# Designing a minibinder for a bacterial MoaD/ThiS family protein

The target was a bacterial MoaD/ThiS family protein.

Target sequence: MKISVKCFATMAEAHQCDYRQASPHELPNGATVKDLAKVLGIAPEEVKLVFVNGKGAELDTVLKEGDQVGLAPATGGM

Starting binder sequence: SSEEDARRFIRGLRRLDKYAGEMKKEDVINIYEFLAENPEDDRRAMRALVRYLARFVRRAGSRDIKDRAIEIVRRMAEEHGAEDVYEEFLRAIQ

A model of the two together, with the target as the first chain:
Amino acid sequence: MKISVKCFATMAEAHQCDYRQASPHELPNGATVKDLAKVLGIAPEEVKLVFVNGKGAELDTVLKEGDQVGLAPATGGM
Amino acid sequence: SSEEDARRFIRGLRRLDKYAGEMKKEDVINIYEFLAENPEDDRRAMRALVRYLARFVRRAGSRDIKDRAIEIVRRMAEEHGAEDVYEEFLRAIQ
């Protein structure tokens, strides 16, 4: 399934995602936000906020075809 | 359901507001822009977005953040025919 990802703050610099450019990713059916984070090289503990299609979500949220995922860190500004 | 979708959208806004003081202002406004591009087409969800964003704008005290927030809400309201939501926002950030 195809997933679109946007990352905020310092996550964008270190990983395969960016706020301004949604990054397409292919994941197995039934994959979660946590699985996506792992593919991106993002430790789950770095993620404070999860959005799926603009809605608040969690790391264990199951993704579906065409979902847009937003990830934000625990602490920004450093 | 659309009711559940609106609740989840609003929950995301509440969580963003909770952590906004720990984040760079630029990062917070970027997240609001992302949410406004994908709002639930529901007037309650859009009102919640602008109320939380107005709260952030007032706390940020930044002309740049204020100007960006106005443009974000203007575009969202224009796309969804929600001029009442835009006017509410403008009042809230004064």
């Amino acid at each position: 399934m195809k997933i679109s990802v946007k990352c905020f703050a310092t996550m964008a610099e270190a990983h395969q995602c960016d706020y301004r450019q949604a990054s397409p990713h292919e994941l197995p059916n039934g994959a979660t936000v946590k699985d996506l984070a792992k593919v991106l090289g993002i430790a789950p503990e770095e993620v404070k906020l999860v959005f799926v299609n603009g809605k608040g979500a969690e790391l264990d949220t199951v993704l579906k075809e065409g979902d847009q995922v937003g990830l934000a860190p625990a602490t920004g500004g450093m | 359901s659309s009711e559940e979708d609106a609740r989840r959208f609003i929950r995301g806004l509440r969580r963003l507001d909770k952590y906004a003081g720990e984040m760079k202002k630029e990062d917070v406004i970027n997240i609001y822009e992302f949410l406004a591009e994908n709002p639930e087409d529901d007037r309650r969800a859009m009102r919640a977005l602008v109320r939380y964003l107005a709260r952030f704008v007032r706390r940020a005290g930044s002309r740049d953040i204020k100007d960006r927030a106005i443009e974000i809400v203007r575009r969202m309201a224009e796309e969804h025919g929600a001029e009442d939501v835009y006017e509410e926002f403008l009042r809230a950030i004064q």

All structures and binding changes described here were predicted by a computational model, not measured.

## The two interface helices

The first mutant was R8H/F34L/L35A. In the starting design, the initial baseline, binder R8 lay against target K55, F34 covered target K6, F8, F51 and G70, and L35 met target F51 and G54. Predicted binding was reduced, and the mutations were dropped. The complex could not be modelled reliably, but shrinking two neighbouring hydrophobic side chains may have left the target's aromatic patch poorly covered.

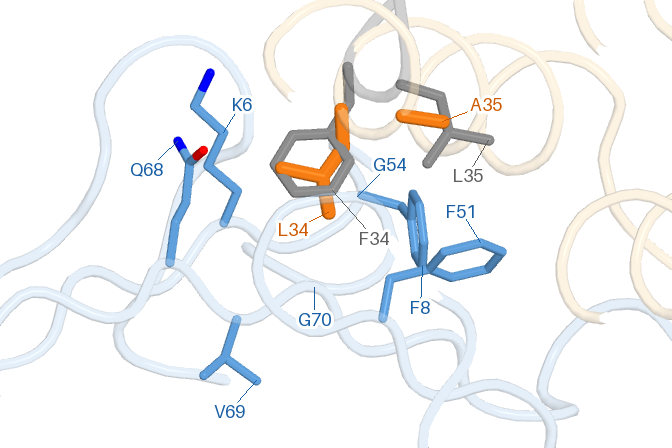
F34L and L35A near target F8, F51 and G54, with old side chains gray, new ones orange and target residues blue. Here and below, any dashes link polar atoms that lie close in one sampled model; only those that persist from model to model count as bonds in the text.

R11S/Y19D/L35V changed binder R11, which grazed target G56, and binder Y19, which rested on target K48 and L49, along with L35. Predicted binding was essentially unchanged, so the baseline stayed. D19 kept target K48 and V35 kept target F51, while S11 had no steady partner. New contacts, from binder R15 to the target A57 backbone and binder N38 to target N53, may have offset the lost packing.

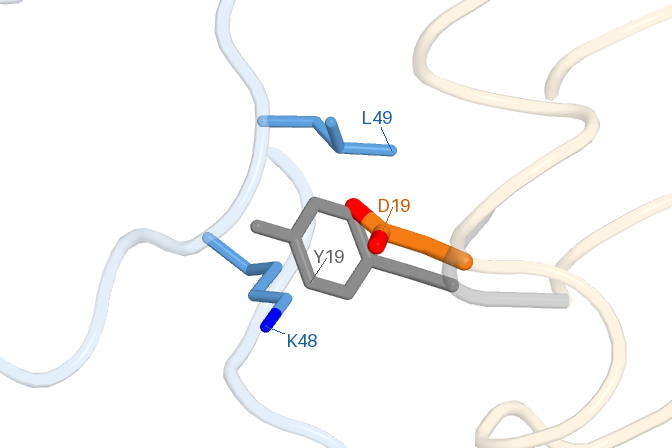
Binder Y19D beside target K48 and L49.

In D27S/I31R/F34Q, the residues replaced were D27, on target A9, I31, on target F8 and F51, and F34. This mutant came out behind in the prediction and had no dependable pose. Polar and charged groups probably suited the target's two phenyl rings poorly.

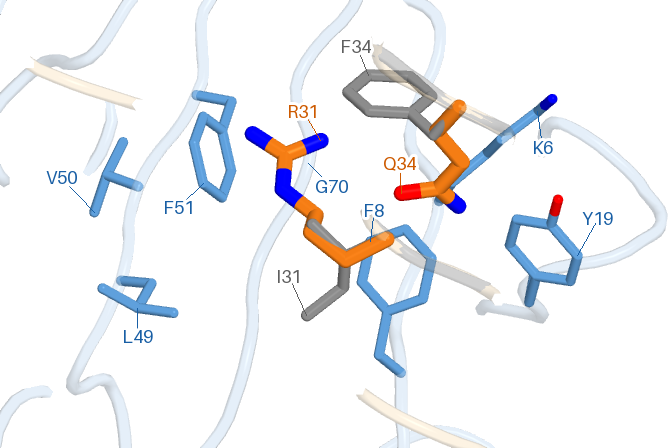
F34Q and I31R, overlaid on the baseline pose, near target F8, L49 and F51.

Next came R8G/G12R/E33Y/R68K. Binder R8 had shared a backbone hydrogen bond with target G56, G12 had skimmed target F51 and G56, E33 had hydrogen-bonded to target Y19, and R68 had no steady contact. The result was a predicted loss. The binder's placement was uncertain, though arginine may have been too large for the space at position 12.

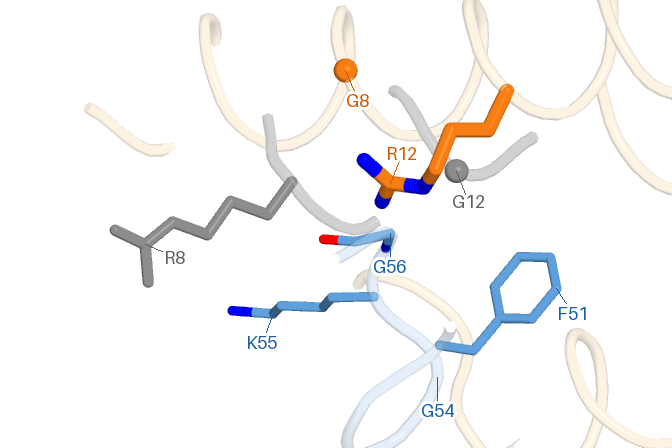
G12R and R8G near target F51, G54, K55 and G56.

D5T/R15F/E33A altered E33 again, plus D5, which touched target K55, and R15, which hydrogen-bonded to the target K48 backbone and formed a salt bridge with target E58. The mutations were predicted to weaken binding. No trustworthy pose emerged, but phenylalanine and alanine side chains cannot supply those polar bonds, a plausible cause.

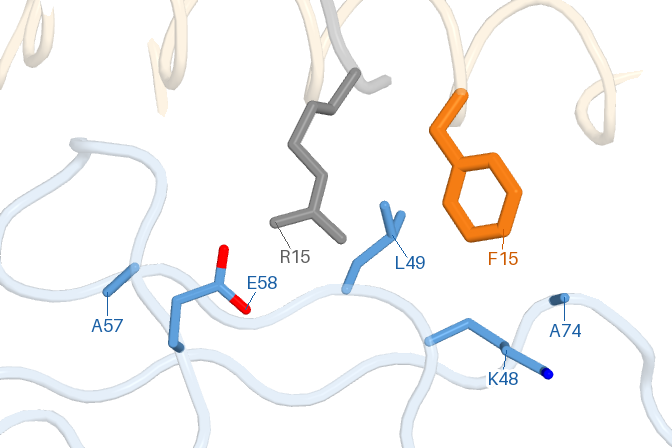
R15F among target K48, L49 and E58.

## The aromatic patch and its polar rim

Still on the starting design, F9L/N30R/P39A replaced F9, against target G54, N30, against target F8 and Y19, and P39, a loop residue without steady contact. Predicted binding improved, and this mutant became the baseline. R30 retained the packing and added a hydrogen bond to target Y19, while L9 only brushed the target. Elsewhere, binder F34 traded target F51 for V69, and R15 lost its salt bridge. Arginine's reach and polar tip may explain the gain, although the mutation was never tested alone.

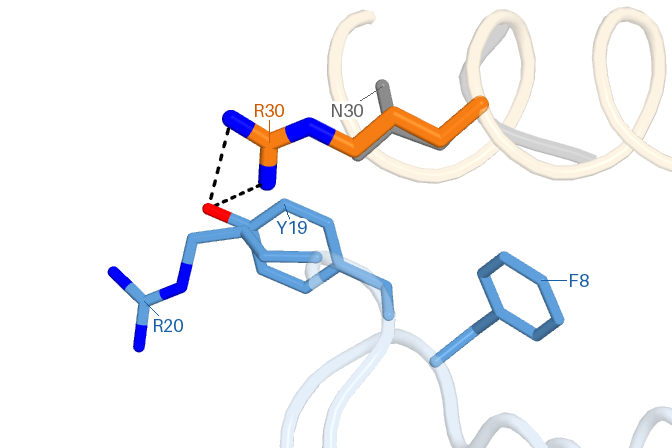
N30R beside target F8, Y19 and R20.

D5E/R15H/E22D/E40W involved D5 and E40, which met target K55 through packing and a salt bridge respectively, R15, still bonded to the target K48 backbone, and E22, loosely beside target A74 to G77. It fell behind the baseline in the prediction. E5 and W40 lay against target K55, H15 lay against target L49, and D22 remained peripheral. Exchanging two polar bonds for simple packing was the likely cost.

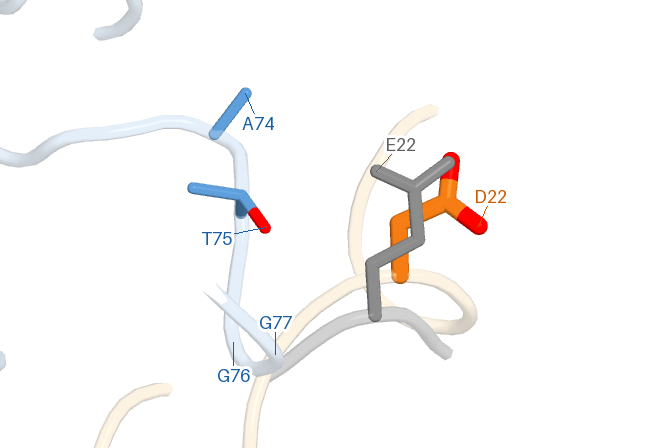
E22D next to target A74, T75, G76 and G77.

M23I/D27W/F34H changed M23, lightly touching target A9, L49, P73 and T75, D27, on target A9, and F34, now spanning target K6, F8 and Q68 to G70. A predicted loss followed, with no reliable structure. Histidine may have been too polar for the site, or tryptophan too bulky.

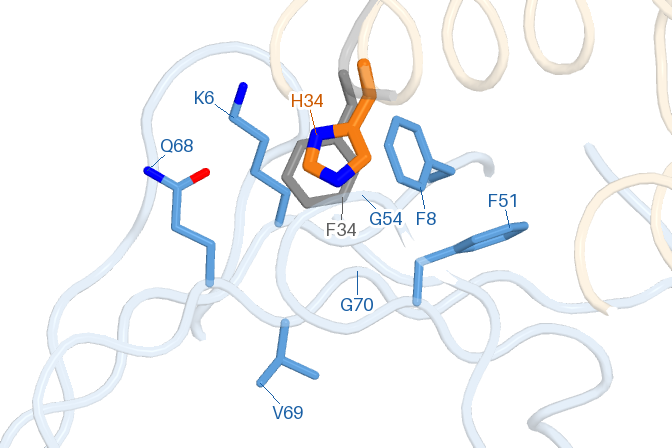
F34H among target K6, F8, F51 and Q68 to G70.

L16V/M23R/F34V revisited M23 and F34 and added L16, which grazed target L49 and F51. Predicted binding was sharply reduced. The pose was too uncertain to read, as with every F34 replacement, which suggested that the large nonpolar ring helped seat the binder.

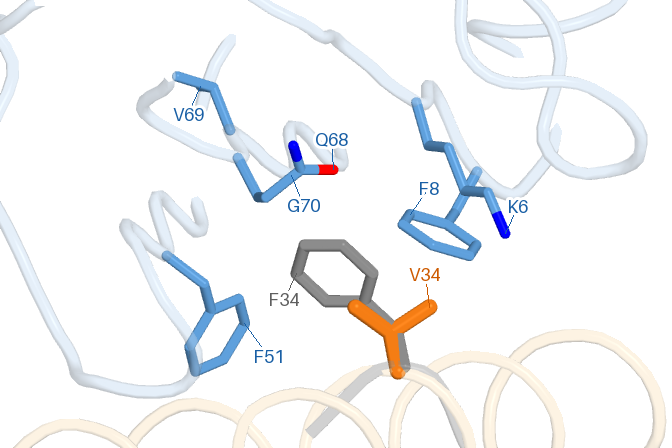
F34V, overlaid on the baseline pose, near target K6, F8 and F51.

G12A/R15E/R30Q replaced the glycine near target G56 and the arginines bonded to target K48 and Y19. The model predicted weaker binding. A12 reached target F51 and Q30 kept its packing, but both arginine hydrogen bonds disappeared, as did the backbone bond between binder R8 and target G56. These losses apparently outweighed the contacts gained elsewhere.

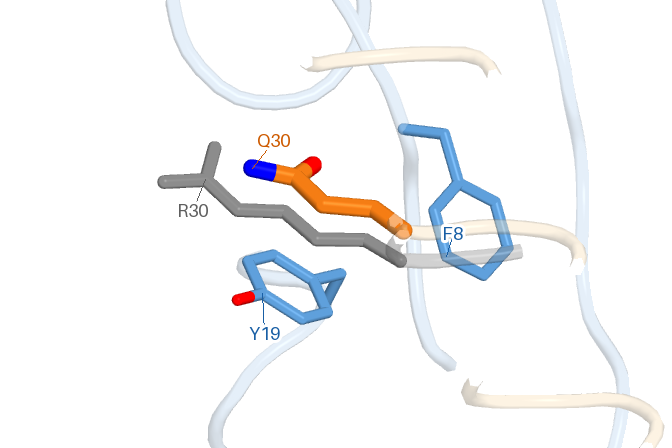
R30Q beside target F8 and Y19.

## The target's L49–F51 strand and the loops

R8L/Y19L/L35V/A45M changed R8, backbone-bonded to target G56, binder Y19, then on target A74, L35, on target F51 and G54, and A45, which lacked a steady partner. The predicted gain was large, and all four mutations entered the baseline. L8 preserved the backbone bond, V35 kept both contacts, L19 met target K48, and M45 reached target K55 from helix 3. Binder L16 and I31 also settled onto target L49, and F34 regained target F51. A closer hydrophobic fit, including against the lysines' nonpolar stems, was the likely reason, though no single mutation could be credited.

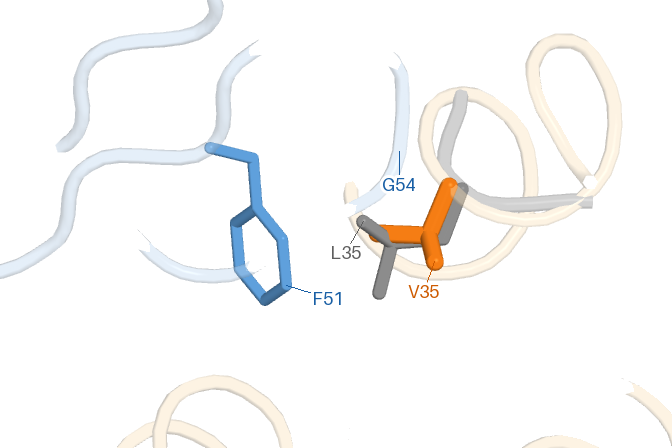
L35V beside target F51 and G54.

In K18E/E22M/L49F, binder K18 and binder L49 had no steady target contact, while E22 brushed target T75 and G76. The mutant came out ahead in the prediction and became the baseline. The M22 backbone hydrogen-bonded to target T75 and G76, whereas E18 and F49 stayed off the interface. Since E22 had made the same G76 bond in the starting design, any benefit was probably indirect, through backbone positioning.

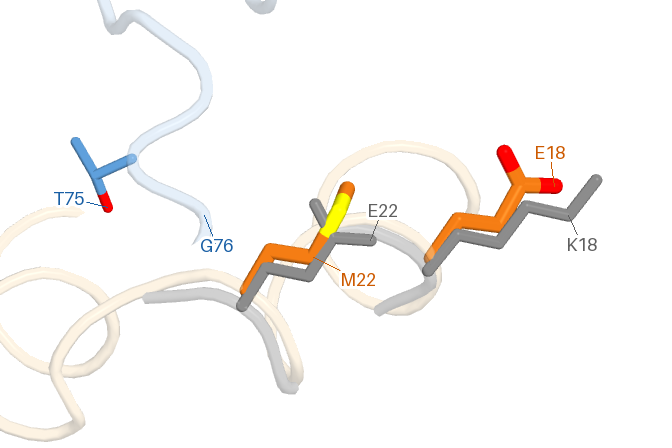
E22M and K18E with target T75 and G76.

L8I/L13T/R30K/E40Q replaced three residues with polar links: L8, by its backbone to target G56, R30 to target Y19, and E40 to target K55. L13 had only skimmed target F51. Predicted binding dropped steeply. All three links were gone, although I8 and K30 still touched the target, and binder L16 and I31 left target L49. Lysine's charge alone seemed no substitute for arginine's hydrogen-bonding geometry.

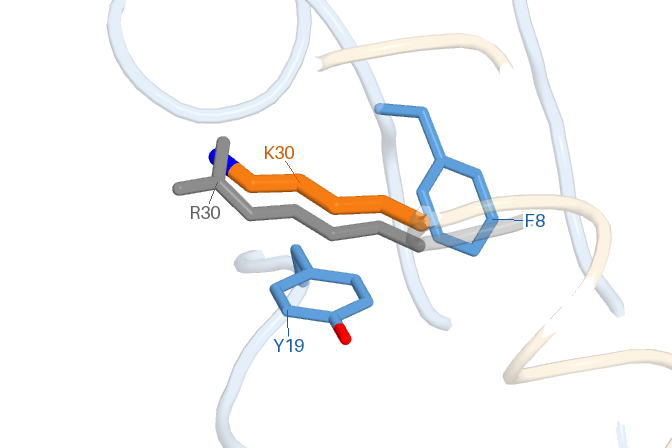
R30K beside target F8 and Y19.

L9I/G12A/K24P altered L9, lightly against target G54 to G56, G12, near target L49, F51 and G56, and the noncontacting loop residue K24. The predicted loss was large, and no reliable pose was available to explain it. Crowding at position 12 or a proline-stiffened loop could have contributed.

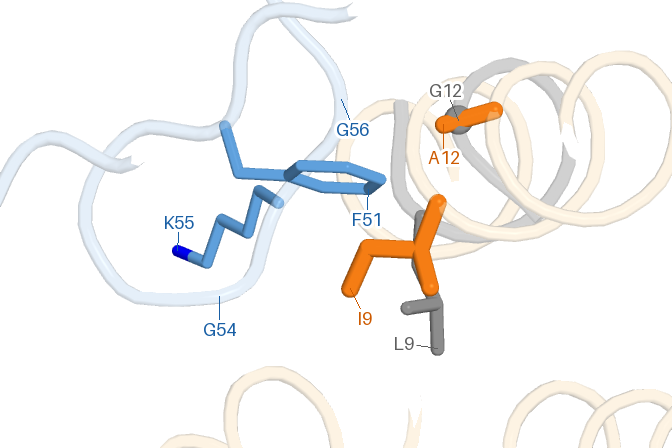
G12A and L9I near target F51, G54, K55 and G56.

L9V/L19I/E37A/M45F changed L9 again, with L19, on target K48, E37, salt-bridged to target K6, and M45, on target K55. It came out far behind in the prediction. V9 met target K55 and I19 added target L49, but A37 and F45 held no steady contact, and binder R11 lost its salt bridge to target E58. A new bridge from binder D5 to target K55 apparently could not compensate.

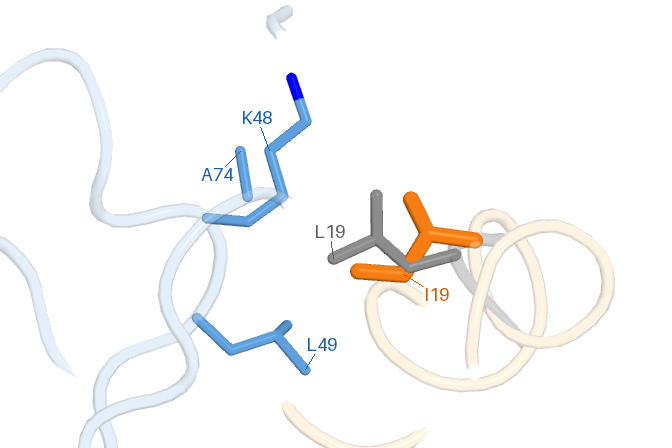
L19I near target K48, L49 and A74.

L8E/L19Y/R30N/A39P replaced L8, L19 and R30, the respective partners of target G56, K48 and Y19, and the noncontacting A39. Binding was predicted to weaken, and the baseline was kept. E8 held the backbone bond and binder Y19 spread over target K48, L49 and A74, yet N30 lacked the hydrogen bond, and binder L16 and I31 lost target L49. The tyrosine's broader contact may have come at its neighbours' expense.

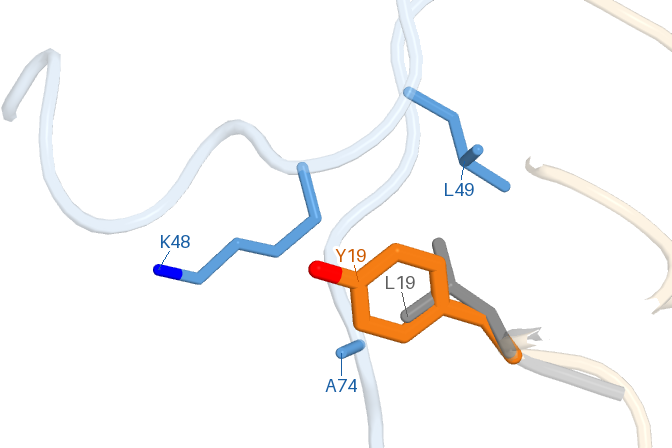
Binder L19Y near target K48, L49 and A74.

## The whole interface

The best design combined F9L/N30R/P39A, R8L/Y19L/L35V/A45M and K18E/E22M/L49F. Its interface was modelled with confidence, and its predicted binding was greatly improved over the start.

Final sequence: SSEEDARLLIRGLRRLDELAGMMKKEDVIRIYEFVAENAEDDRRMMRAFVRYLARFVRRAGSRDIKDRAIEIVRRMAEEHGAEDVYEEFLRAIQ

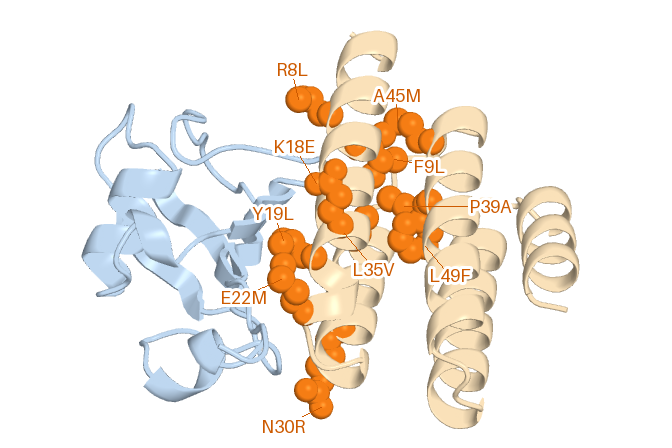
The final complex, with the target pale blue, the binder pale orange and side chains that differ from the start as orange spheres.

The predictions favored a hydrophobic centre over target F8, L49 and F51, formed by phenylalanine at binder position 34 and aliphatic side chains at 16, 31 and 35. Beside it, they favored binder L19 and M45 against target K48 and K55. The preferred rim was polar: binder R15 and R30 hydrogen-bonded to the target K48 backbone and target Y19, and binder R11, E37 and E40 paired with target E58, K6 and K55, respectively. Binder positions 8 and 22 contributed through their backbones.

Because mutations always came in groups, each preference remained an inference. With that caveat, the predictions argued against replacing F34, enlarging G12, putting charge at position 31, or giving up the binder's arginines at 15 and 30 and glutamates at 37 and 40.